Interviewer: The target is ribosome-binding factor A from Spirochaetota, possibly a single domain of it.

Its sequence: MPQSNVNPRKLRLAEAILHIVQSAIIFEVEHKDIHKTTFINRVEISDDKKYAKIFVVPGSSDIAKIENEIDALNKISGFFRKKIASEVKVRVVPELKFVFDAGYIKAESVLKTLNNLNNEDNPQ

The starting design, a 68-residue minibinder: SEREELDRIFGEFIERIKSNPDLSAEELRELFDRAVRELERISPPESRLFRNFRRALRIALEEAQRRR

Here is the predicted structure of the unmutated complex.
């Protein structure tokens, strides 16, 4: 991956963050807007290692619920940072930003659009 | 719905782990394998949904084994 900075330490940190955050969602987080089956698809660490972007596959297809879940995850990012600090030996724990994995939703939207076109229009 | 059944299977696995802190690593693996077989009855193994659930189950298994 040309822009992922194939640094073994960054890759291991991203993997550790993914596992720690996913595990915490499963076992420790209790929040009305956060599903226990909310998945962390991937984590990207910035080049300066100050930020970690966490791509979320939410448990709902309802856009309003997705937005609420992402907002809730970001509001409790301090909880996740504390767990990372306790389990990973790093000088500075990155700031966390949870984002909706648009790649997952775009793929589903494209499939729906293709199905509609195939059903409605015949080729010339 | 398919998602609701997958959520139930996942939730039951997590509840068994939490309710039985004395399970061995081998017993935890057996529960994991059983949960995966239940997922396979609901969703194709190549689907993104199945892969997401299996990955989450594996993370939960590894965390439970680590704590024991």
């Amino acid at each position: 991956m040309p822009q992922s900075n194939v640094n073994p330490r960054k890759l291991r940190l991203a993997e550790a963050i993914l596992h720690i955050v996913q595990s915490a969602i499963i076992f420790e987080v209790e929040h009305k807007d956060i599903h226990k089956t909310t998945f962390i698809n991937r984590v990207e660490i910035s080049d300066d290692k100050k930020y970690a972007k966490i791509f979320v596959v939410p448990g709902s297809s309802d856009i309003a619920k997705i937005e609420n879940e992402i907002d809730a995850l970001n509001k409790i990012s301090g909880f996740f940072r504390k767990k990372i600090a306790s389990e990973v030996k790093v000088r500075v724990v990155p700031e966390l930003k949870f984002v909706f994995d648009a790649g997952y939703i775009k793929a589903e939207s494209v499939l729906k659009t293709l199905n509609n076109l195939n059903n409605e229009d015949n080729p010339q | 719905s398919e998602r609701e059944e997958l959520d139930r299977i996942f939730g039951e696995f997590i509840e068994r782990i939490k309710s039985n802190p004395d399970l061995s690593a081998e017993e935890l693996r057996e529960l994991f394998d059983r949960a995966v077989r239940e997922l396979e009855r609901i969703s194709p193994p190549e689907s993104r949904l199945f892969r997401n659930f299996r990955r989450a189950l594996r993370i939960a298994l590894e965390e439970a084994q680590r704590r024991r």

How do the two sit together?

Designer: Every structure and outcome here is a computed prediction, with no assay behind it. The binder uses its first and third helices. From helix 1, Arg3 and Asp7 hydrogen-bond to Thr37 in a target loop, while Phe10, Ile14 and Lys18 lie along the target's Ile26 and Phe27. Helix 3 runs from the target's Tyr104, across its strand residue Phe39, to the helix bearing its His19, Gln22 and Ser23. This design is the first reference, the best so far against which a variant is judged.

Interviewer: Do K18Q and F53Y together improve the predicted affinity?

Designer: No, it is poorer. In helix 1, Gln18 still touches the target's Phe27, and it replaces a like-charge approach to the target's Lys36 with hydrogen bonds to that residue and the Ile26 backbone. In helix 3, however, Tyr53 keeps only Phe39 of its two target partners, dropping Thr37, and the binder's Arg48 and Ala60 lose contacts too. Lost packing may outweigh the new bonds, though neither mutation can be blamed alone.

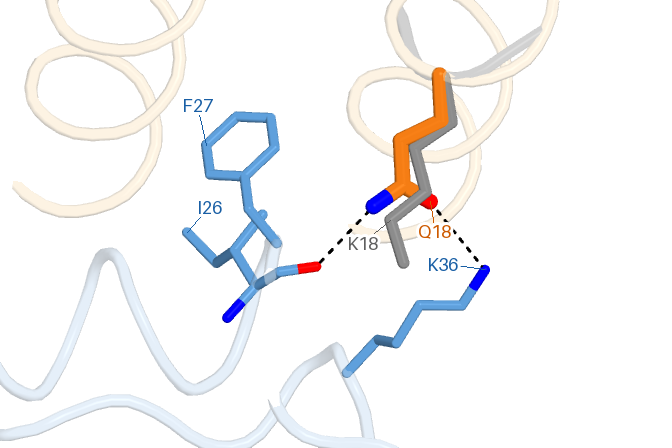
K18Q by the target's Ile26, Phe27 and Lys36, with the old side chain gray, the new one orange and target residues blue. Dashes in these pictures mark polar contacts in a single prediction; the text goes by what most predictions agree on, which may be fewer bonds.

Interviewer: How does A60M stack up against the reference?

Designer: Far behind in predicted binding. Ala60, in helix 3, nestles against the target's Ile26 and Phe27. Methionine keeps only Ile26, and the binder's Phe10, Arg55 and Ile59 each lose a contact. I infer that the longer side chain props the surfaces apart.

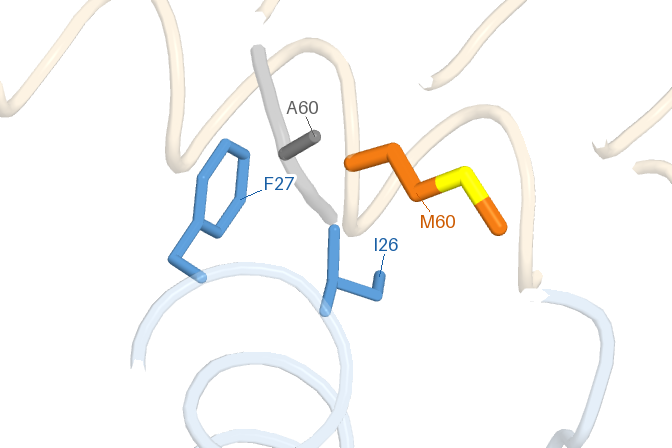
A60M with the target's Ile26 and Phe27.

Interviewer: Would you expect I17L with R66T to destabilise the complex?

Designer: Yes, it is likely destabilised. Position 17, in helix 1, only grazes the target's Phe27 with either side chain. Arg66, in helix 3, brushes the target's Glu87, and threonine has no lasting partner. A weak charge attraction may be gone, but such faint contacts explain little.

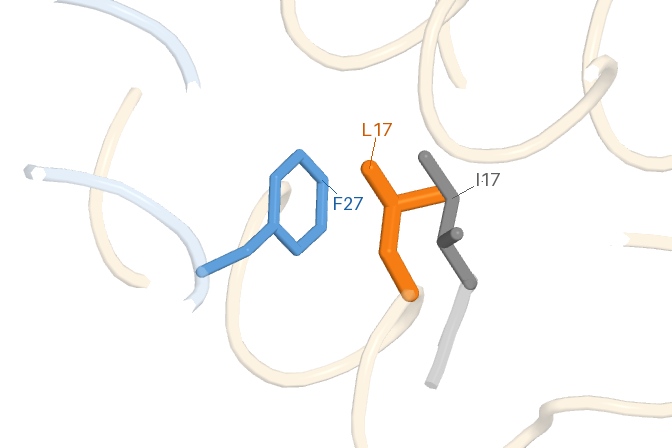
I17L beside the target's Phe27.

Interviewer: Does A56V plus I59V give better computed affinity?

Designer: No, poorer. Both sit in helix 3. Val56 adds the target's Ile26 to alanine's contact with Phe39. But Ile59 spans the target's His19, Gln22 and Ser23, and the shorter valine reaches only Gln22. The binder's Arg55 also leaves the target's Leu18. Reduced coverage is a plausible cause, though the mutations come as a pair.

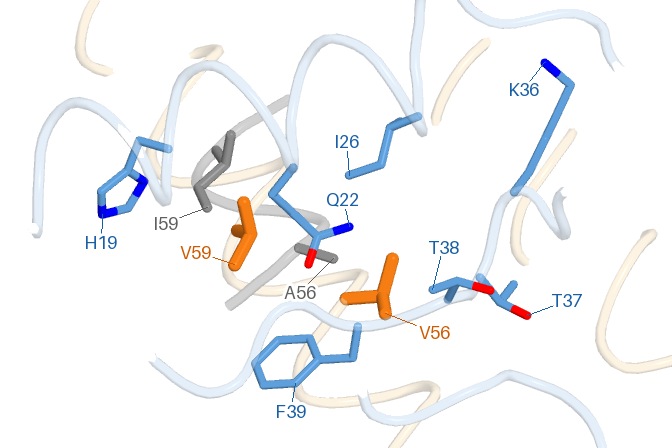
I59V and A56V among the target's His19, Gln22, Ile26 and Phe39.

Interviewer: Where does the variant with A60F and R66H stand?

Designer: Far behind the reference, by prediction. It has no reliable placement on the target, so I cannot describe new contacts. His66 replaces a marginal contact with the target's Glu87, while Phe60 puts a ring where alanine meets the target's Ile26 and Phe27. Given the methionine result, I suspect crowding.

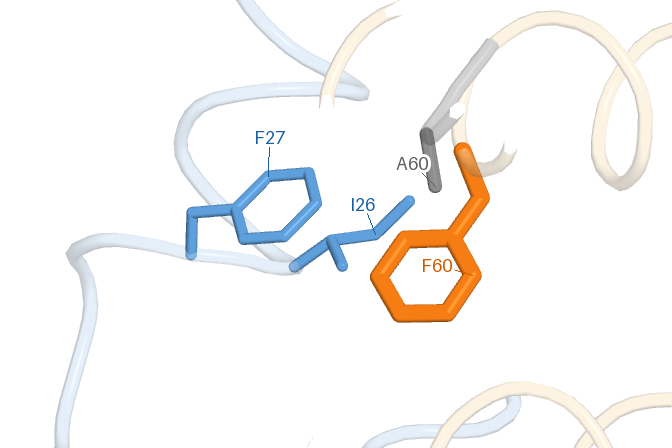
A60F with the target's Ile26 and Phe27.

Interviewer: Would you expect F10L to destabilise the complex?

Designer: Yes, probably. Phe10, in helix 1, bridges the target's Ile26 and Thr37, whereas leucine touches only Thr37. The binder's Lys18 gains a hydrogen bond to the target's Ile26 backbone, apparently too little to compensate. The broad ring seems better suited to spanning helix and loop.

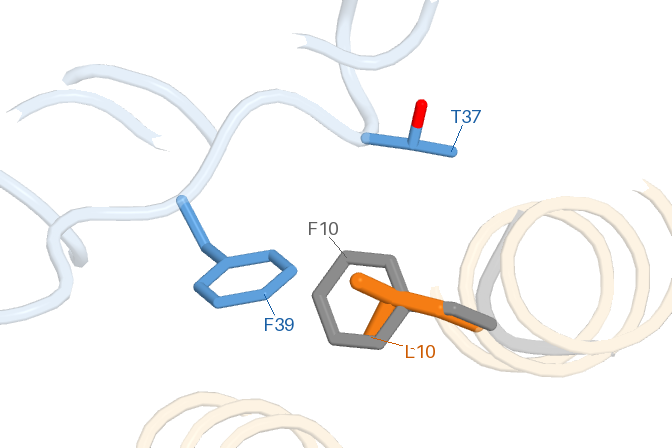
F10L near the target's Thr37 and Phe39.

Interviewer: Do D22G and R55S give better predicted affinity?

Designer: Yes, and this variant becomes the reference. The binder's position 22 lies in a loop, with no persistent target contact before or after. In helix 3, Arg55 rests against the target's Leu18 and hydrogen-bonds to its Asn41 backbone, and serine gives up both. The contacts don't explain the gain. Glycine might ease the loop's turn, or arginine might be costly to hold in place, but both are guesses.

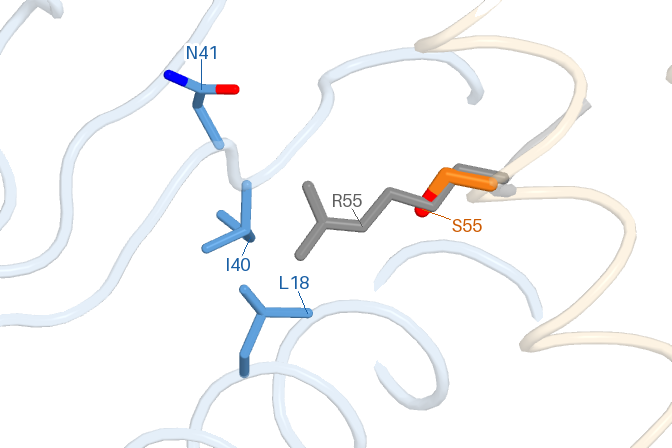
R55S near the target's Leu18, Ile40 and Asn41.

Interviewer: How does R3N compare with that reference?

Designer: Its predicted binding falls far behind. Arg3, early in helix 1, hydrogen-bonds to the target's Thr37, including its backbone, and lies against Gly59. With asparagine, the model finds no trustworthy arrangement of the complex. Presumably the short amide cannot match arginine's reach and multiple hydrogen-bond donors.

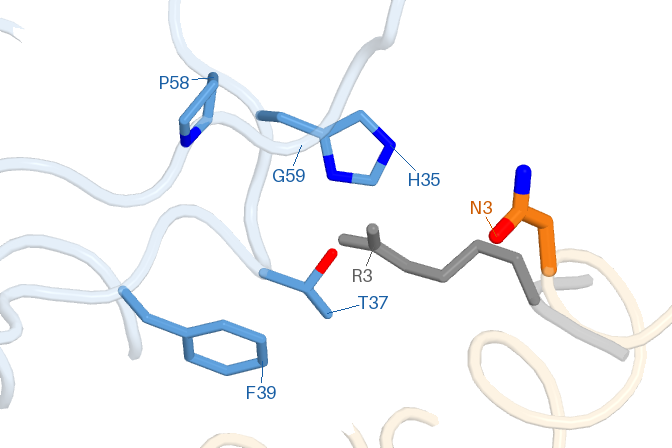
R3N with the target's His35, Thr37, Pro58 and Gly59.

Interviewer: Would you expect G11L to destabilise the complex?

Designer: No, the complex is likely stabilised, and Leu11 is carried forward. Glycine offers the target nothing steady at this spot in helix 1, while leucine settles against the target's Lys36 and Thr37. The binder's Phe10 now reaches the target's Phe39, Asn52 bonds to its Asn41, and Arg3 trades one Thr37 bond for another to its Pro58 backbone. Leucine probably covers exposed carbon surface on the loop, and it also favors a helix more than glycine does.

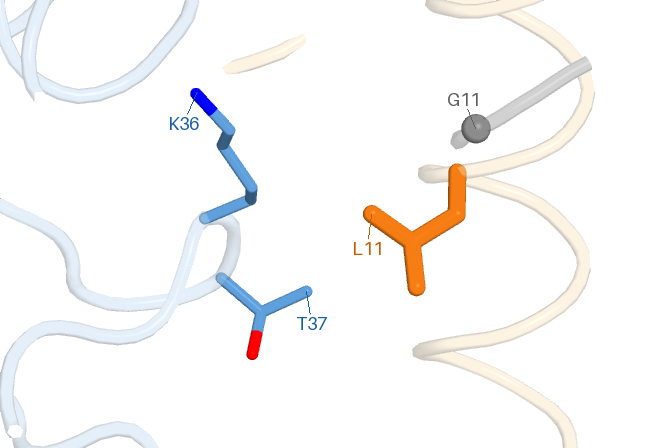
G11L with the target's Lys36 and Thr37.

Interviewer: Does D7E raise the modelled affinity?

Designer: No, it lowers it. Either acid at this helix 1 position touches and hydrogen-bonds to the target's Thr37, so the local contacts don't account for the drop. Elsewhere, the binder's Asn52 loses its bond to the target's Asn41. Glutamate's extra methylene may disturb the spacing.

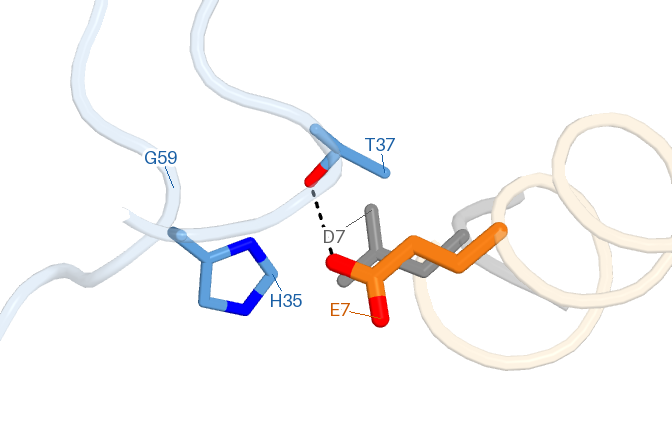
D7E near the target's His35, Thr37 and Gly59.

Interviewer: How does D7L with L11A stack up?

Designer: Behind the reference in the predictions. Leu7 cannot form aspartate's hydrogen bond to the target's Thr37 and meets its Phe39 and Val57 instead. Ala11 keeps the target's Thr37 but loses Lys36. The binder shifts, with Arg3 leaving the target's Thr37, Pro58 and Gly59 for Tyr104. The binder's Ile14 and Lys18 gain contacts, but these apparently don't replace the original hold on the loop. Either mutation could be responsible.

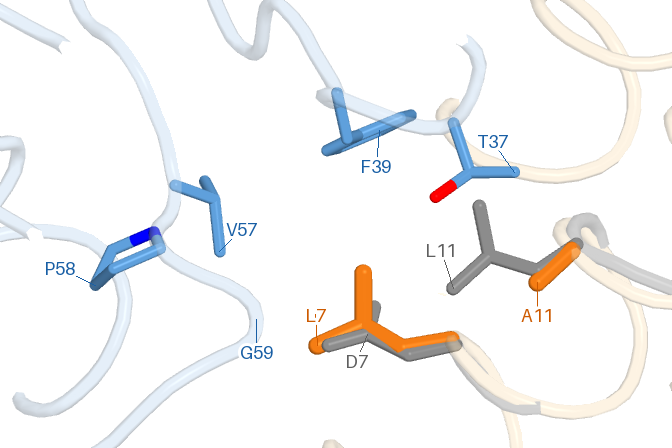
D7L and L11A with the target's Thr37, Phe39, Val57 and Gly59.

Interviewer: Would you expect A60Y with R66N to destabilise the complex?

Designer: Yes, the prediction is that it does so severely. No dependable binding position emerges. In this reference Arg66 has no stable target partner, while Ala60 sits against the target's Phe27. Tyrosine's bulk is the likelier cause, in line with the other large residues at position 60, although only methionine appears there as a lone mutation.

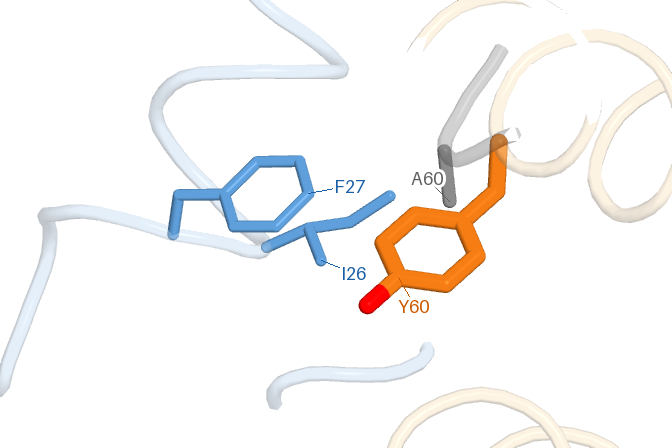
A60Y with the target's Ile26 and Phe27.

Interviewer: Does I59M give better predicted affinity?

Designer: No, far poorer. Methionine keeps the target's His19 and Gln22 but exchanges Ser23 for Leu18. That modest change hardly explains so large a drop. Perhaps isoleucine's compact, branched shape fits this helix face better than a flexible chain does.

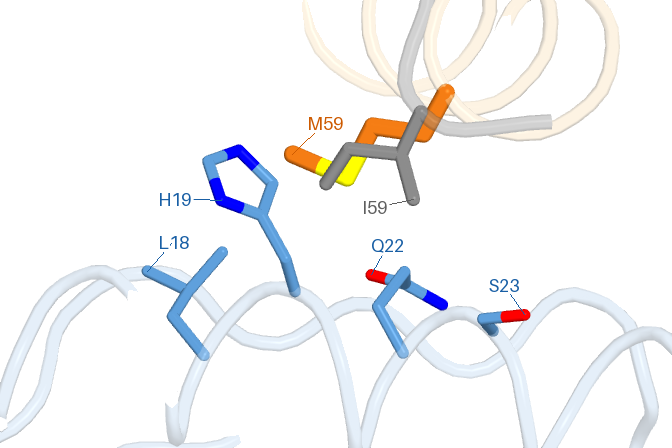
I59M with the target's Leu18, His19, Gln22 and Ser23.

Interviewer: Where does I59T with E63R rank on predicted binding?

Designer: Behind the reference. Thr59 hydrogen-bonds to the target's His19 and still touches Gln22 and Ser23. One helical turn along, Arg63 keeps glutamate's contact with the target's Phe27, adding a hydrogen bond to Ser23 and a salt bridge with Glu28. The binder's Arg48 also gains a backbone bond to the target's Tyr104, and Lys18 no longer approaches its Lys36. All that looks favorable, but exposed polar bonds compete with water and may not repay the loss of isoleucine's hydrophobic surface. The two mutations' effects cannot be separated.

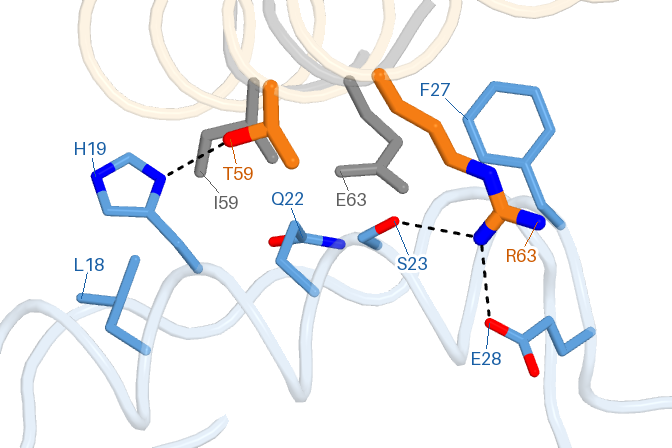
I59T and E63R with the target's His19, Ser23, Phe27 and Glu28.

Interviewer: Would you expect L11Q to destabilise the complex?

Designer: Yes, it likely does. Glutamine stays against the target's Lys36 but loses Thr37. The binder's Arg3 regains a bond to that threonine, while Asn52 loses its bond to the target's Asn41. As with glycine and alanine, position 11 no longer covers both loop residues, which suggests it needs leucine's nonpolar bulk.

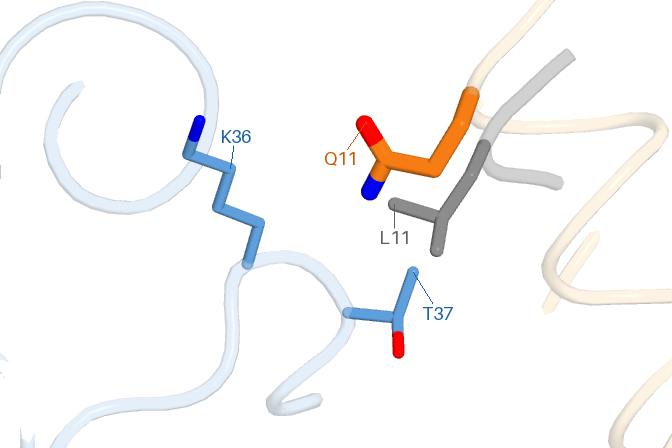
L11Q with the target's Lys36 and Thr37.

Interviewer: Does L49I improve the computed affinity?

Designer: No, it is about equal, so the reference stands. Leu49, in helix 3, only skims the target's Tyr104, and isoleucine skims both that and Val57. Swapping similar hydrophobic residues at the rim probably changes little buried surface.

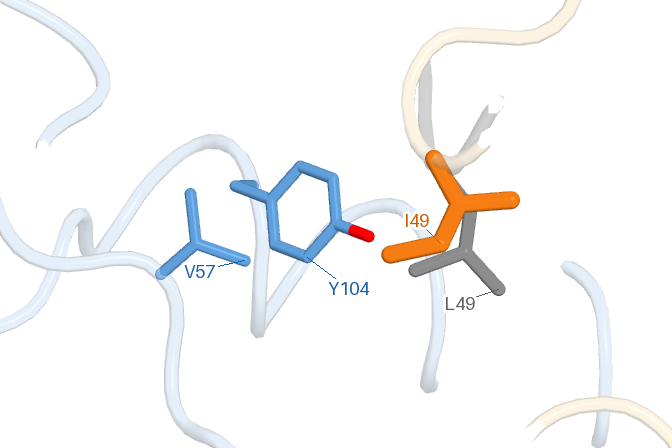
L49I near the target's Val57 and Tyr104.

Interviewer: How does A56M with E63T stack up?

Designer: Ahead in predicted binding, and it becomes the reference. Where alanine touches only the target's Phe39, Met56 also reaches its Gln22 and Thr37. Thr63 keeps the target's Phe27 and hydrogen-bonds to its Ser23. The binder's Arg3 and Phe53 gain contacts with the target's Thr37, while those with its Pro58, Phe39 and Asn41 that arrived with Leu11 disappear. Methionine may fill space between the target's helix and loop, and threonine removes a negative charge near its Glu28. Neither can take sole credit.

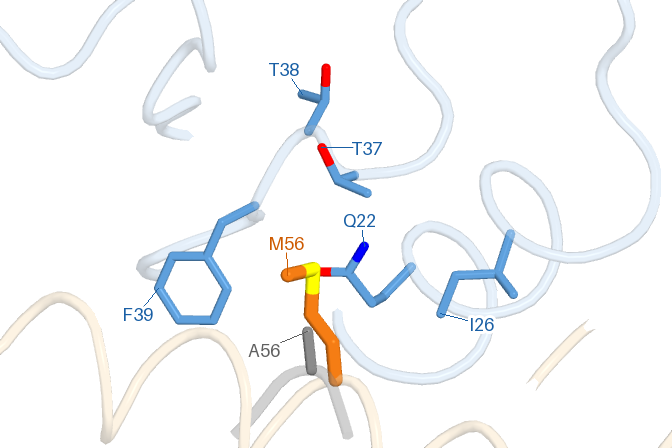
A56M among the target's Gln22, Ile26, Thr37 and Phe39.

Interviewer: Which design is best overall?

Designer: That last variant, which carries G11L, D22G, R55S, A56M and E63T. It is predicted to bind far better than the starting design, with a confidently modelled interface.

Its sequence: SEREELDRIFLEFIERIKSNPGLSAEELRELFDRAVRELERISPPESRLFRNFRSMLRIALETAQRRR

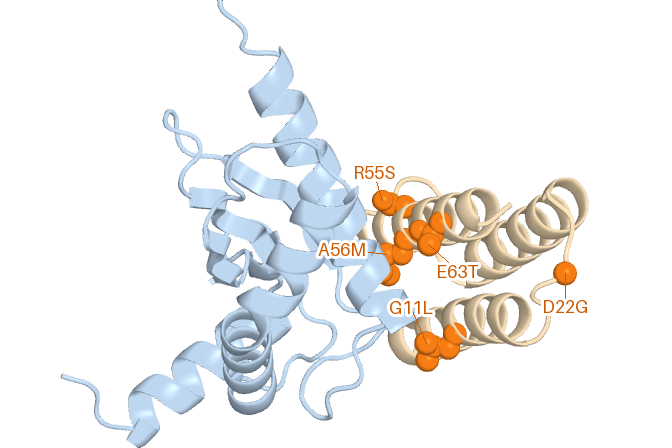
The whole final complex, with the target pale blue, the binder pale orange and side chains that differ from the start as orange spheres.

Interviewer: What does this target want from a binder?

Designer: The predictions favor a close hold on the target's Thr37 loop from helix 1: a long hydrogen-bond donor in Arg3, a short acid in Asp7, and nonpolar leucine at 11. They favor an aromatic ring at 10, bridging to the target's Ile26, with the binder's Ile14 and Lys18 continuing along its Phe27.

In helix 3, they favor branched, hydrophobic Ile59 across the target's His19, Gln22 and Ser23, and tiny Ala60 against its Phe27. Flexible Met56 and small, polar Thr63 are favored as a pair, as are Ser55 and the loop's Gly22, which make no lasting target contact.

They argue against bulk at 60, a shorter residue at 3, a smaller one at 10, a longer acid at 7, a polar one at 11, and replacing Ile59. Extra hydrogen bonds alone are a poor guide, since several variants gain them and still fall behind in predicted binding.